Client: The target is a bacterial single-stranded DNA-binding protein, and the binder is an 86-residue miniprotein.
Target sequence: MAAPVAQDIDSAVTLAALLAPGDDRGRWSERRAATVVGYVRDVKAGGVETANCFAKTPDHRDTHIELVTDPQDGGQLPLIVEVTPWWRRHAAGRGSHWSTDSLRSLLLGRSVRVTGWLLFDTEHERQAENTAPGRAGNWRATAWELHPVTGVEVPAHSP
Starting binder sequence: MSEEFKEQLAFEFAIAVAVKNGASSDFIEKLLAAENAEEIYEIFPDIKKEFEKFLEKFIKKYGNDKFEHSQYVKFRKELREYLKSR

In silico complex, binder last:
Amino acid sequence: MAAPVAQDIDSAVTLAALLAPGDDRGRWSERRAATVVGYVRDVKAGGVETANCFAKTPDHRDTHIELVTDPQDGGQLPLIVEVTPWWRRHAAGRGSHWSTDSLRSLLLGRSVRVTGWLLFDTEHERQAENTAPGRAGNWRATAWELHPVTGVEVPAHSP
Amino acid sequence: MSEEFKEQLAFEFAIAVAVKNGASSDFIEKLLAAENAEEIYEIFPDIKKEFEKFLEKFIKKYGNDKFEHSQYVKFRKELREYLKSR
């Protein structure tokens, strides 16, 4: 599967737009991609919310990157974007180190520009504020993701 | 479906099944380092038939959409269900 080209990018899909409240099940299209800018609040090995228990090594799983608009608001629910093992290997072939540990070291606490394909994670609708408003245990703003992440850019002068 | 996309799906399928089976870290690392589907099948011979069967069933169910991301989204959903029942 190729990286998105310019005509695939829906420029209306910003981080703020993805985080905007309300039922968003039909708000975007999985036939489009987006480029978003946000602050990286966390980088960790991913999996289904109930189970990272099938894989013992972080790099055997997706990498979850949590993007927020306000790095000072520890309570802000994030957008999830995901680096897959396939795209990690693809990045390595281009000289980029996209292991979970490398991405954490490079990105944590910084403003970044992320490109990827839009995906609605039906597995986590009940853990997303936009599709399960007010539910205790919500850990993401939206079930929409960039998945897979196909590009990561750090500005030359990070804040 | 492009050859590269089919190799991507084989790679992701093999990794997911190996993880589900509780394969050792060494085994999973060999799969992750594989350069193509042939190397996947050398490391994990039984997975070839399993993947081909899964892919055949997938294409029968969803057709052969030329938009690979749409196929990828459906593939992820079907793989998740497959692993639950496996």
The structures and the effects we discuss are all computed by a structure prediction model, and none has been confirmed by experiment.

Client: Let's begin with Gln8→Ile, on the binder's helix 1. In the starting design, Gln8 hydrogen-bonds through its side chain to the backbone of the target's Met1 and packs against the target's Trp86. Is the Gln8→Ile variant a stronger binder than the current lead?

Consultant: No, it is predicted to be much weaker, so Gln8 stays. Ile8 still packs on Met1 and Trp86, but its hydrocarbon side chain cannot hydrogen-bond, and that is the likely cost. The binder's Phe11 also loses its packing on the target's Arg89. New contacts appear nearby: Ala33 bonds to Arg89 through its own backbone, Glu35 forms a salt bridge with Arg89, and Glu68 hydrogen-bonds to the backbone of Met1. In the prediction, they don't make up the difference.

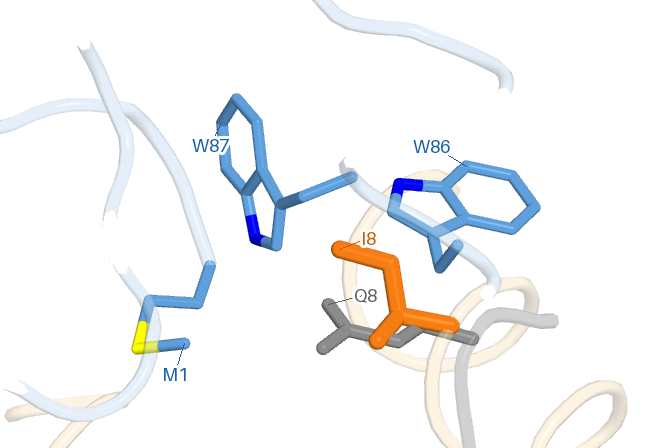
Close-up of Gln8→Ile, with the old side chain in gray, the new one in orange and the target's Met1, Trp86 and Trp87 in blue. Only one of the repeated predictions is pictured each time, with dashes for its possible hydrogen bonds; a bond that most other predictions lack is treated as absent in the text.

Client: Next is Phe67→Asn, in the loop just before helix 5. Phe67 lies against the target's Arg31 and Trp117. Does Phe67→Asn confer improved recognition of the target?

Consultant: Yes, recognition is predicted to improve, and the mutation is carried forward into the current lead. Asn67 gives up Trp117 but keeps its packing on Arg31 and adds a side-chain hydrogen bond to that residue's backbone. This bond is a plausible reason for the gain, since a polar amide can pair with exposed backbone where a phenyl ring cannot. Elsewhere, the binder's His69 gains a hydrogen bond to the backbone of the target's His147, while Glu68 loses its packing on Met1.

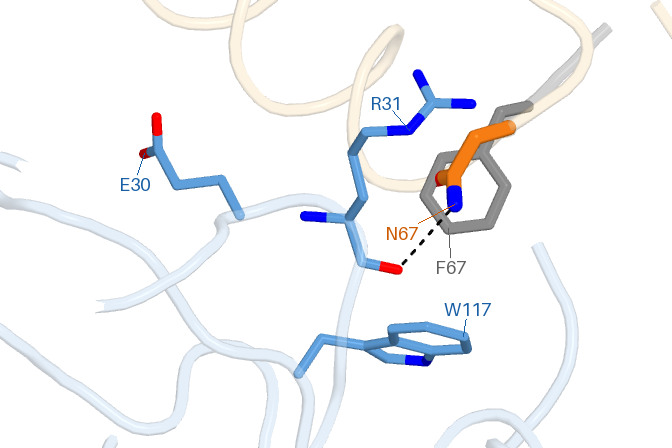
Close-up of Phe67→Asn, with the target's Glu30, Arg31 and Trp117.

Client: Back on helix 1, Glu12 sits at the edge of the interface, with only marginal contact to the target's Trp86. Any binding benefit from Glu12→Leu?

Consultant: Yes, a predicted benefit, so Leu12 joins Asn67 in the current lead. The contacts don't explain it well. Leu12 has no lasting contact with the target, and the one recorded gain is at another position, where Glu68 packs against Met1 again. The mutation does remove a negative charge that had no clear partner on the target, but whether that matters is uncertain.

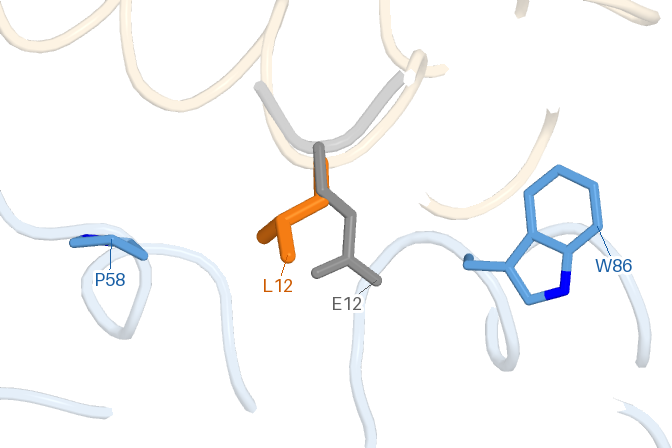
Close-up of Glu12→Leu, with the target's Pro58 and Trp86.

Client: Glu35 is in the loop after helix 2, and its backbone hydrogen-bonds to the target's Arg89. True or false: with Glu35→Trp, the binder no longer binds the target as well as the current lead.

Consultant: True, it is predicted to bind less well, and Glu35 is kept. Trp35 packs against Arg89, but the backbone hydrogen bond is gone. The mutation also takes an acidic side chain away from the neighborhood of a positively charged arginine. Either loss could account for the drop, and the aromatic packing doesn't appear to offset them.

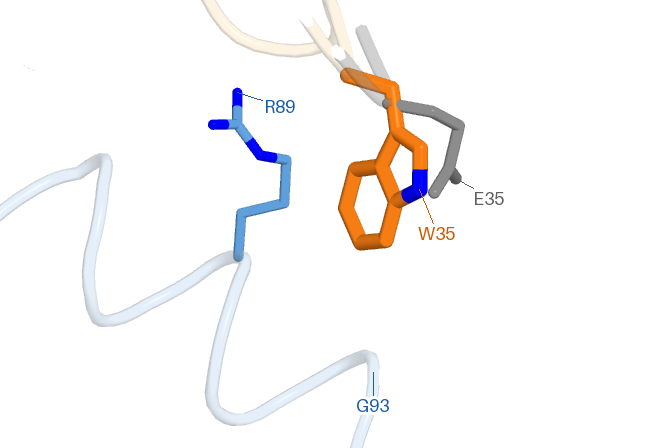
Close-up of Glu35→Trp, with the target's Arg89 and Gly93.

Client: Its neighbor in the same loop, Ala34, also hydrogen-bonds to Arg89 through its backbone. I'm deciding whether to order the Ala34→Arg variant. Does it bind the target better or worse than the current lead?

Consultant: Worse; binding is predicted to drop, so Ala34 remains. The contacts don't show why, because Arg34 keeps the same backbone hydrogen bond to Arg89. One possibility is that a second positive charge is unwelcome in a loop that already sits beside an arginine.

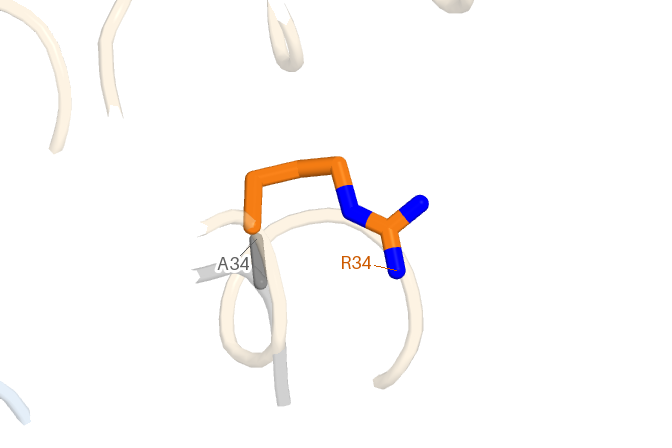
Close-up of Ala34→Arg, where no target residue is close enough to be drawn.

Client: Let's return to position 8. Gln8 still bonds to the backbone of Met1 and packs on Trp86. If I introduce Gln8→Lys, does binding go down?

Consultant: Yes, it is predicted to drop sharply, and Gln8 stays. The model doesn't settle on a reliable arrangement for this complex, so there are no new contacts to interpret. What is certain is the change in chemistry: a neutral amide becomes a long, positively charged side chain. That charge may suit this spot poorly.

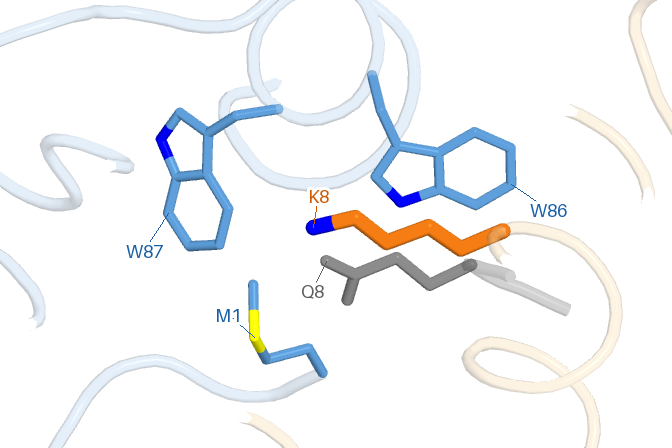
Close-up of Gln8→Lys, with the target's Met1, Trp86 and Trp87.

Client: Further along helix 1, Val19 only grazes the target's Arg61. Is the Val19→Met variant a stronger binder than the current lead?

Consultant: No, the two are predicted to be equivalent, so the lead doesn't change. Met19 reaches the target's Asn52 and packs against it. That is one nonpolar side chain replacing another at the rim, and the extra contact seems to be worth little.

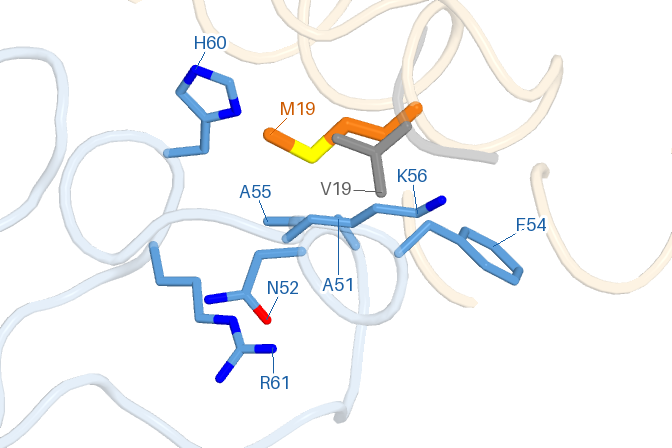
Close-up of Val19→Met, with the target's Ala51, Asn52, Phe54, Ala55, Lys56, His60 and Arg61.

Client: On helix 2, Ile28 has no lasting contact with the target in the current lead. Does Ile28→Arg confer improved recognition of the target?

Consultant: No, recognition is predicted to worsen considerably, and Ile28 is retained. Arg28 finds contacts of its own, with a hydrogen bond to the backbone of the target's Cys53 and packing on Cys53 and Phe54. The whole binder shifts, though. Ile15 now packs on Cys53, Glu29 hydrogen-bonds to Thr57, and the backbone of Leu32 bonds to Arg89. In exchange, Phe11 and Leu32 both lose Pro85, and Val73 loses Leu119. The likely lesson is that a large, charged side chain can gain local contacts and still cost the binder its better placement.

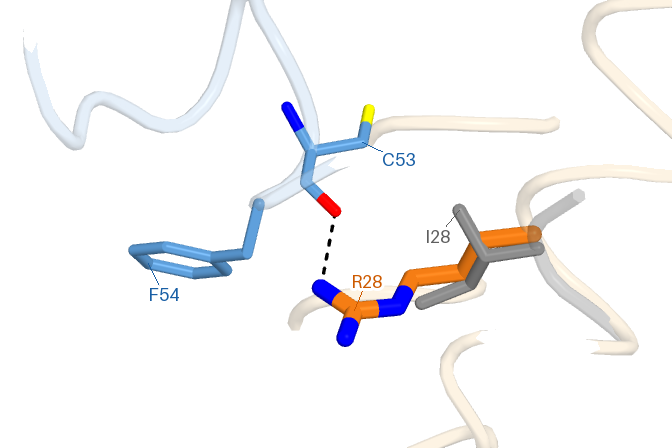
Close-up of Ile28→Arg, with the old binder laid onto the new pose and the target's Cys53 and Phe54.

Client: Near the start of helix 1, Glu4 makes only slight contact with the target's Trp86 and His90. Any binding benefit from Glu4→Tyr?

Consultant: No predicted benefit, and no harm, so Glu4 is left in place. Tyr4 packs on Met1 and Trp86 and hydrogen-bonds to Trp86, yet the prediction hardly moves. The contacts alone would suggest a gain, and they don't explain why none appears.

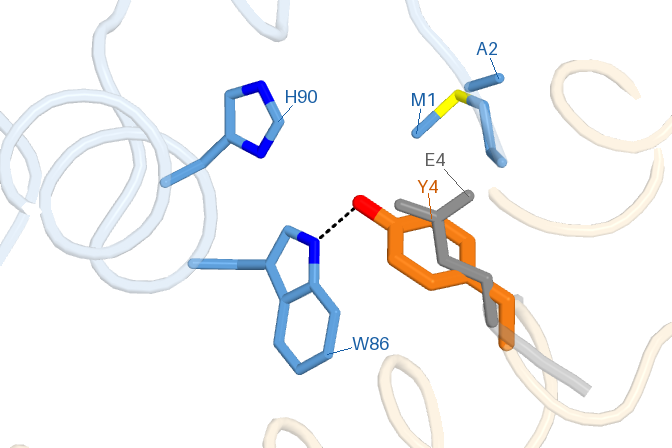
Close-up of Glu4→Tyr, with the target's Met1, Ala2, Trp86 and His90.

Client: Lys77, on helix 5, comes only marginally close to the target's Thr122. True or false: with Lys77→Asn, the binder no longer binds the target as well as the current lead.

Consultant: False; it is predicted to bind just as well, and the lead keeps Lys77. The shorter Asn77 makes no lasting contact with the target. Since Lys77 contributed so little there, losing its reach probably costs nothing.

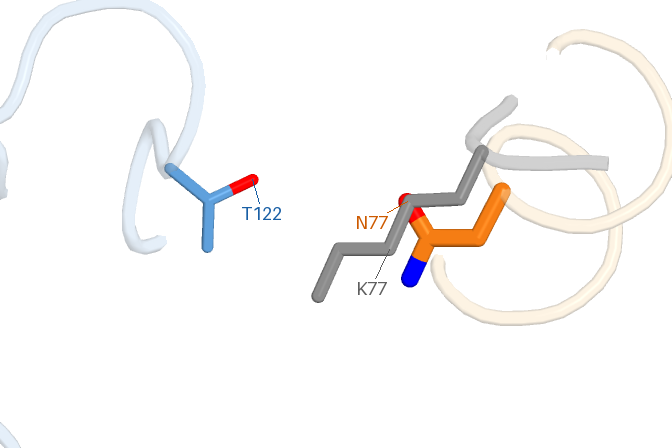
Close-up of Lys77→Asn, with the target's Thr122.

Client: Also on helix 5, Tyr72 packs against the target's Met1. I'm deciding whether to order the Tyr72→His variant. Does it bind better or worse than the current lead?

Consultant: Worse; a large drop is predicted, and Tyr72 stays. No dependable pose emerges for this variant, so its contacts can't be read. Histidine is aromatic too, but it is smaller and more polar than tyrosine, and probably a weaker packing partner for a methionine.

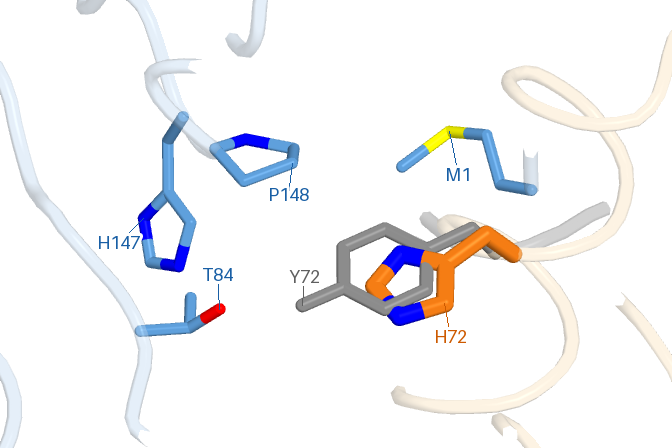
Close-up of Tyr72→His, with the target's Met1, Thr84, His147 and Pro148.

Client: One more change at position 8, where Gln8 holds the backbone of Met1 and packs on Trp86. If I introduce Gln8→Tyr, does binding go down?

Consultant: Yes, it is predicted to fall a long way, so Gln8 is kept again. Tyr8 packs on Trp86 but doesn't recover the hydrogen bond to Met1, and the pose shifts. Phe5 loses Met1, while Phe11 loses both Pro85 and Trp86. The new contacts are Glu29 bonding to the backbone of Lys56, and Ser70 hydrogen-bonding to and packing on Arg31. A bulky ring in place of a compact amide may be what displaces the helix.

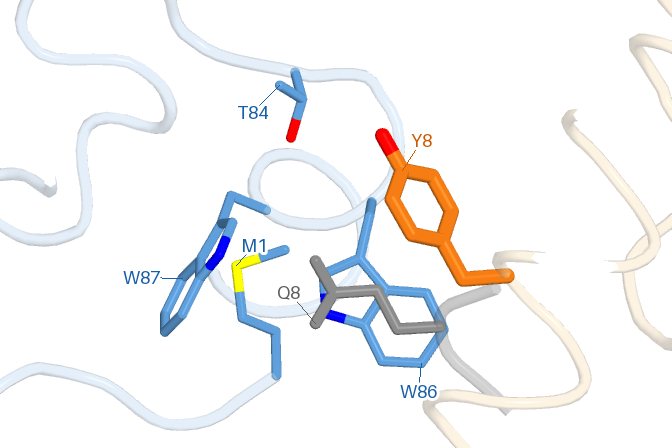
Close-up of Gln8→Tyr, with the target's Met1, Thr84, Trp86 and Trp87.

Client: One helical turn along from Gln8, Phe11 packs on the target's Pro85 and Trp86. Is the Phe11→Ala variant a stronger binder than the current lead?

Consultant: No, it is predicted to be far weaker, and Phe11 remains. Ala11 has no lasting contact with the target, and the pose shifts. Leu32 loses Pro85, Ala34 loses its backbone bond to Arg89, and Glu68 loses Met1. A new salt bridge between the binder's Lys77 and the target's Glu30 doesn't compensate. The simplest inference is that alanine is too small to replace the phenyl ring's packing.

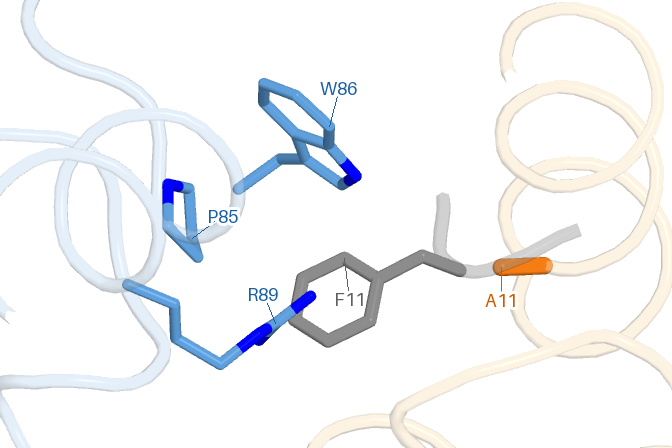
Close-up of Phe11→Ala, with the target's Pro85, Trp86 and Arg89.

Client: Ala16, on the same helix, has no lasting contact with the target. Does Ala16→Ile confer improved recognition?

Consultant: No, recognition is predicted to worsen markedly, and Ala16 stays. Ile16 packs on the target's Ala51, and Glu29 gains hydrogen bonds to Thr57 and His60, but Phe11 loses Pro85. The larger side chain may need room that the close-fitting helix doesn't have.

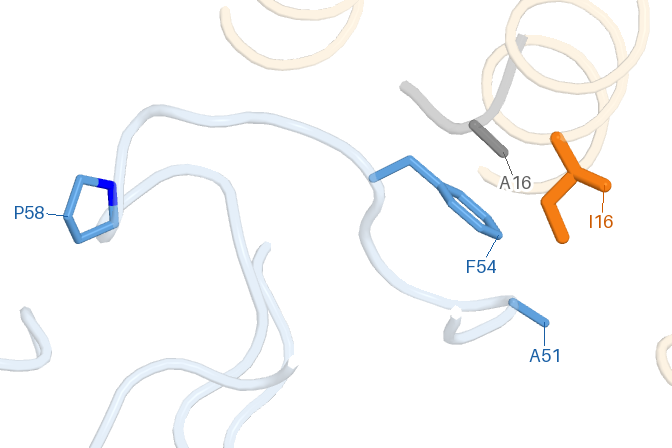
Close-up of Ala16→Ile, with the target's Ala51, Phe54 and Pro58.

Client: His69, on helix 5, packs on the target's Met1, Trp117, Leu118 and Leu119, and hydrogen-bonds to the backbones of Glu30, Leu118 and His147. Any binding benefit from His69→Asn?

Consultant: None. It's a predicted liability, and a large one, so His69 is kept. The model reaches no trustworthy pose, which leaves no new contacts to compare. Asparagine can still hydrogen-bond, but it is smaller and has no aromatic ring, so it probably can't both pack and bond as histidine does.

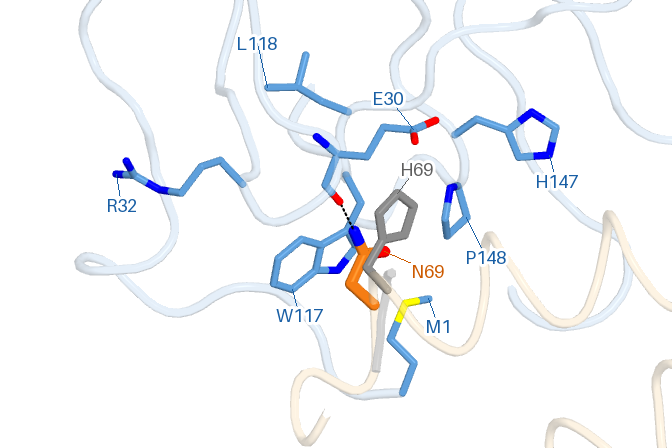
Close-up of His69→Asn, with the target's Met1, Glu30, Arg32, Trp117, Leu118, His147 and Pro148.

Client: Which design comes out best overall, and what does this target want from a binder?

Consultant: The best is the lead carrying Phe67→Asn and Glu12→Leu, with a large predicted improvement over the starting design.
Final binder sequence: MSEEFKEQLAFLFAIAVAVKNGASSDFIEKLLAAENAEEIYEIFPDIKKEFEKFLEKFIKKYGNDKNEHSQYVKFRKELREYLKSR

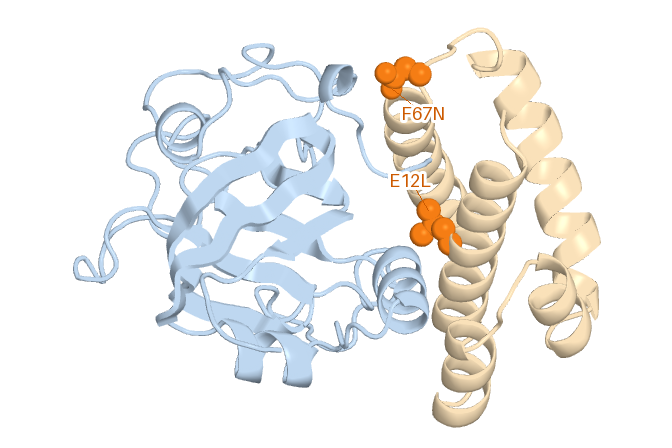
The whole final complex, with the target in pale blue, the binder in pale orange and the side chains that differ from the start as orange spheres.

Consultant: On helix 1, the predictions favor a neutral, hydrogen-bonding glutamine at position 8, where Ile, Lys and Tyr all do far worse. They also favor a large aromatic at 11 to pack on Pro85 and Trp86, judging from the alanine variant alone. On helix 5, they favor His69, which packs and hydrogen-bonds at once, and Tyr72 against Met1. At 67, a small polar side chain that can bond to the backbone of Arg31 is preferred to phenylalanine. At 12, leucine is preferred to glutamate, for reasons the contacts leave open.

The loop at 34 and 35 is best left as Ala and Glu beside Arg89, avoiding added positive charge at 34 and a bulky aromatic at 35. Avoid enlarging Ala16 or putting arginine at 28, even though both changes create new contacts. Positions 4, 19 and 77 tolerate the single change tried at each, so they offer some freedom but no predicted gain so far. The broader lesson is to judge a mutation by whether the whole binder keeps its placement, and not by the contacts the new side chain makes.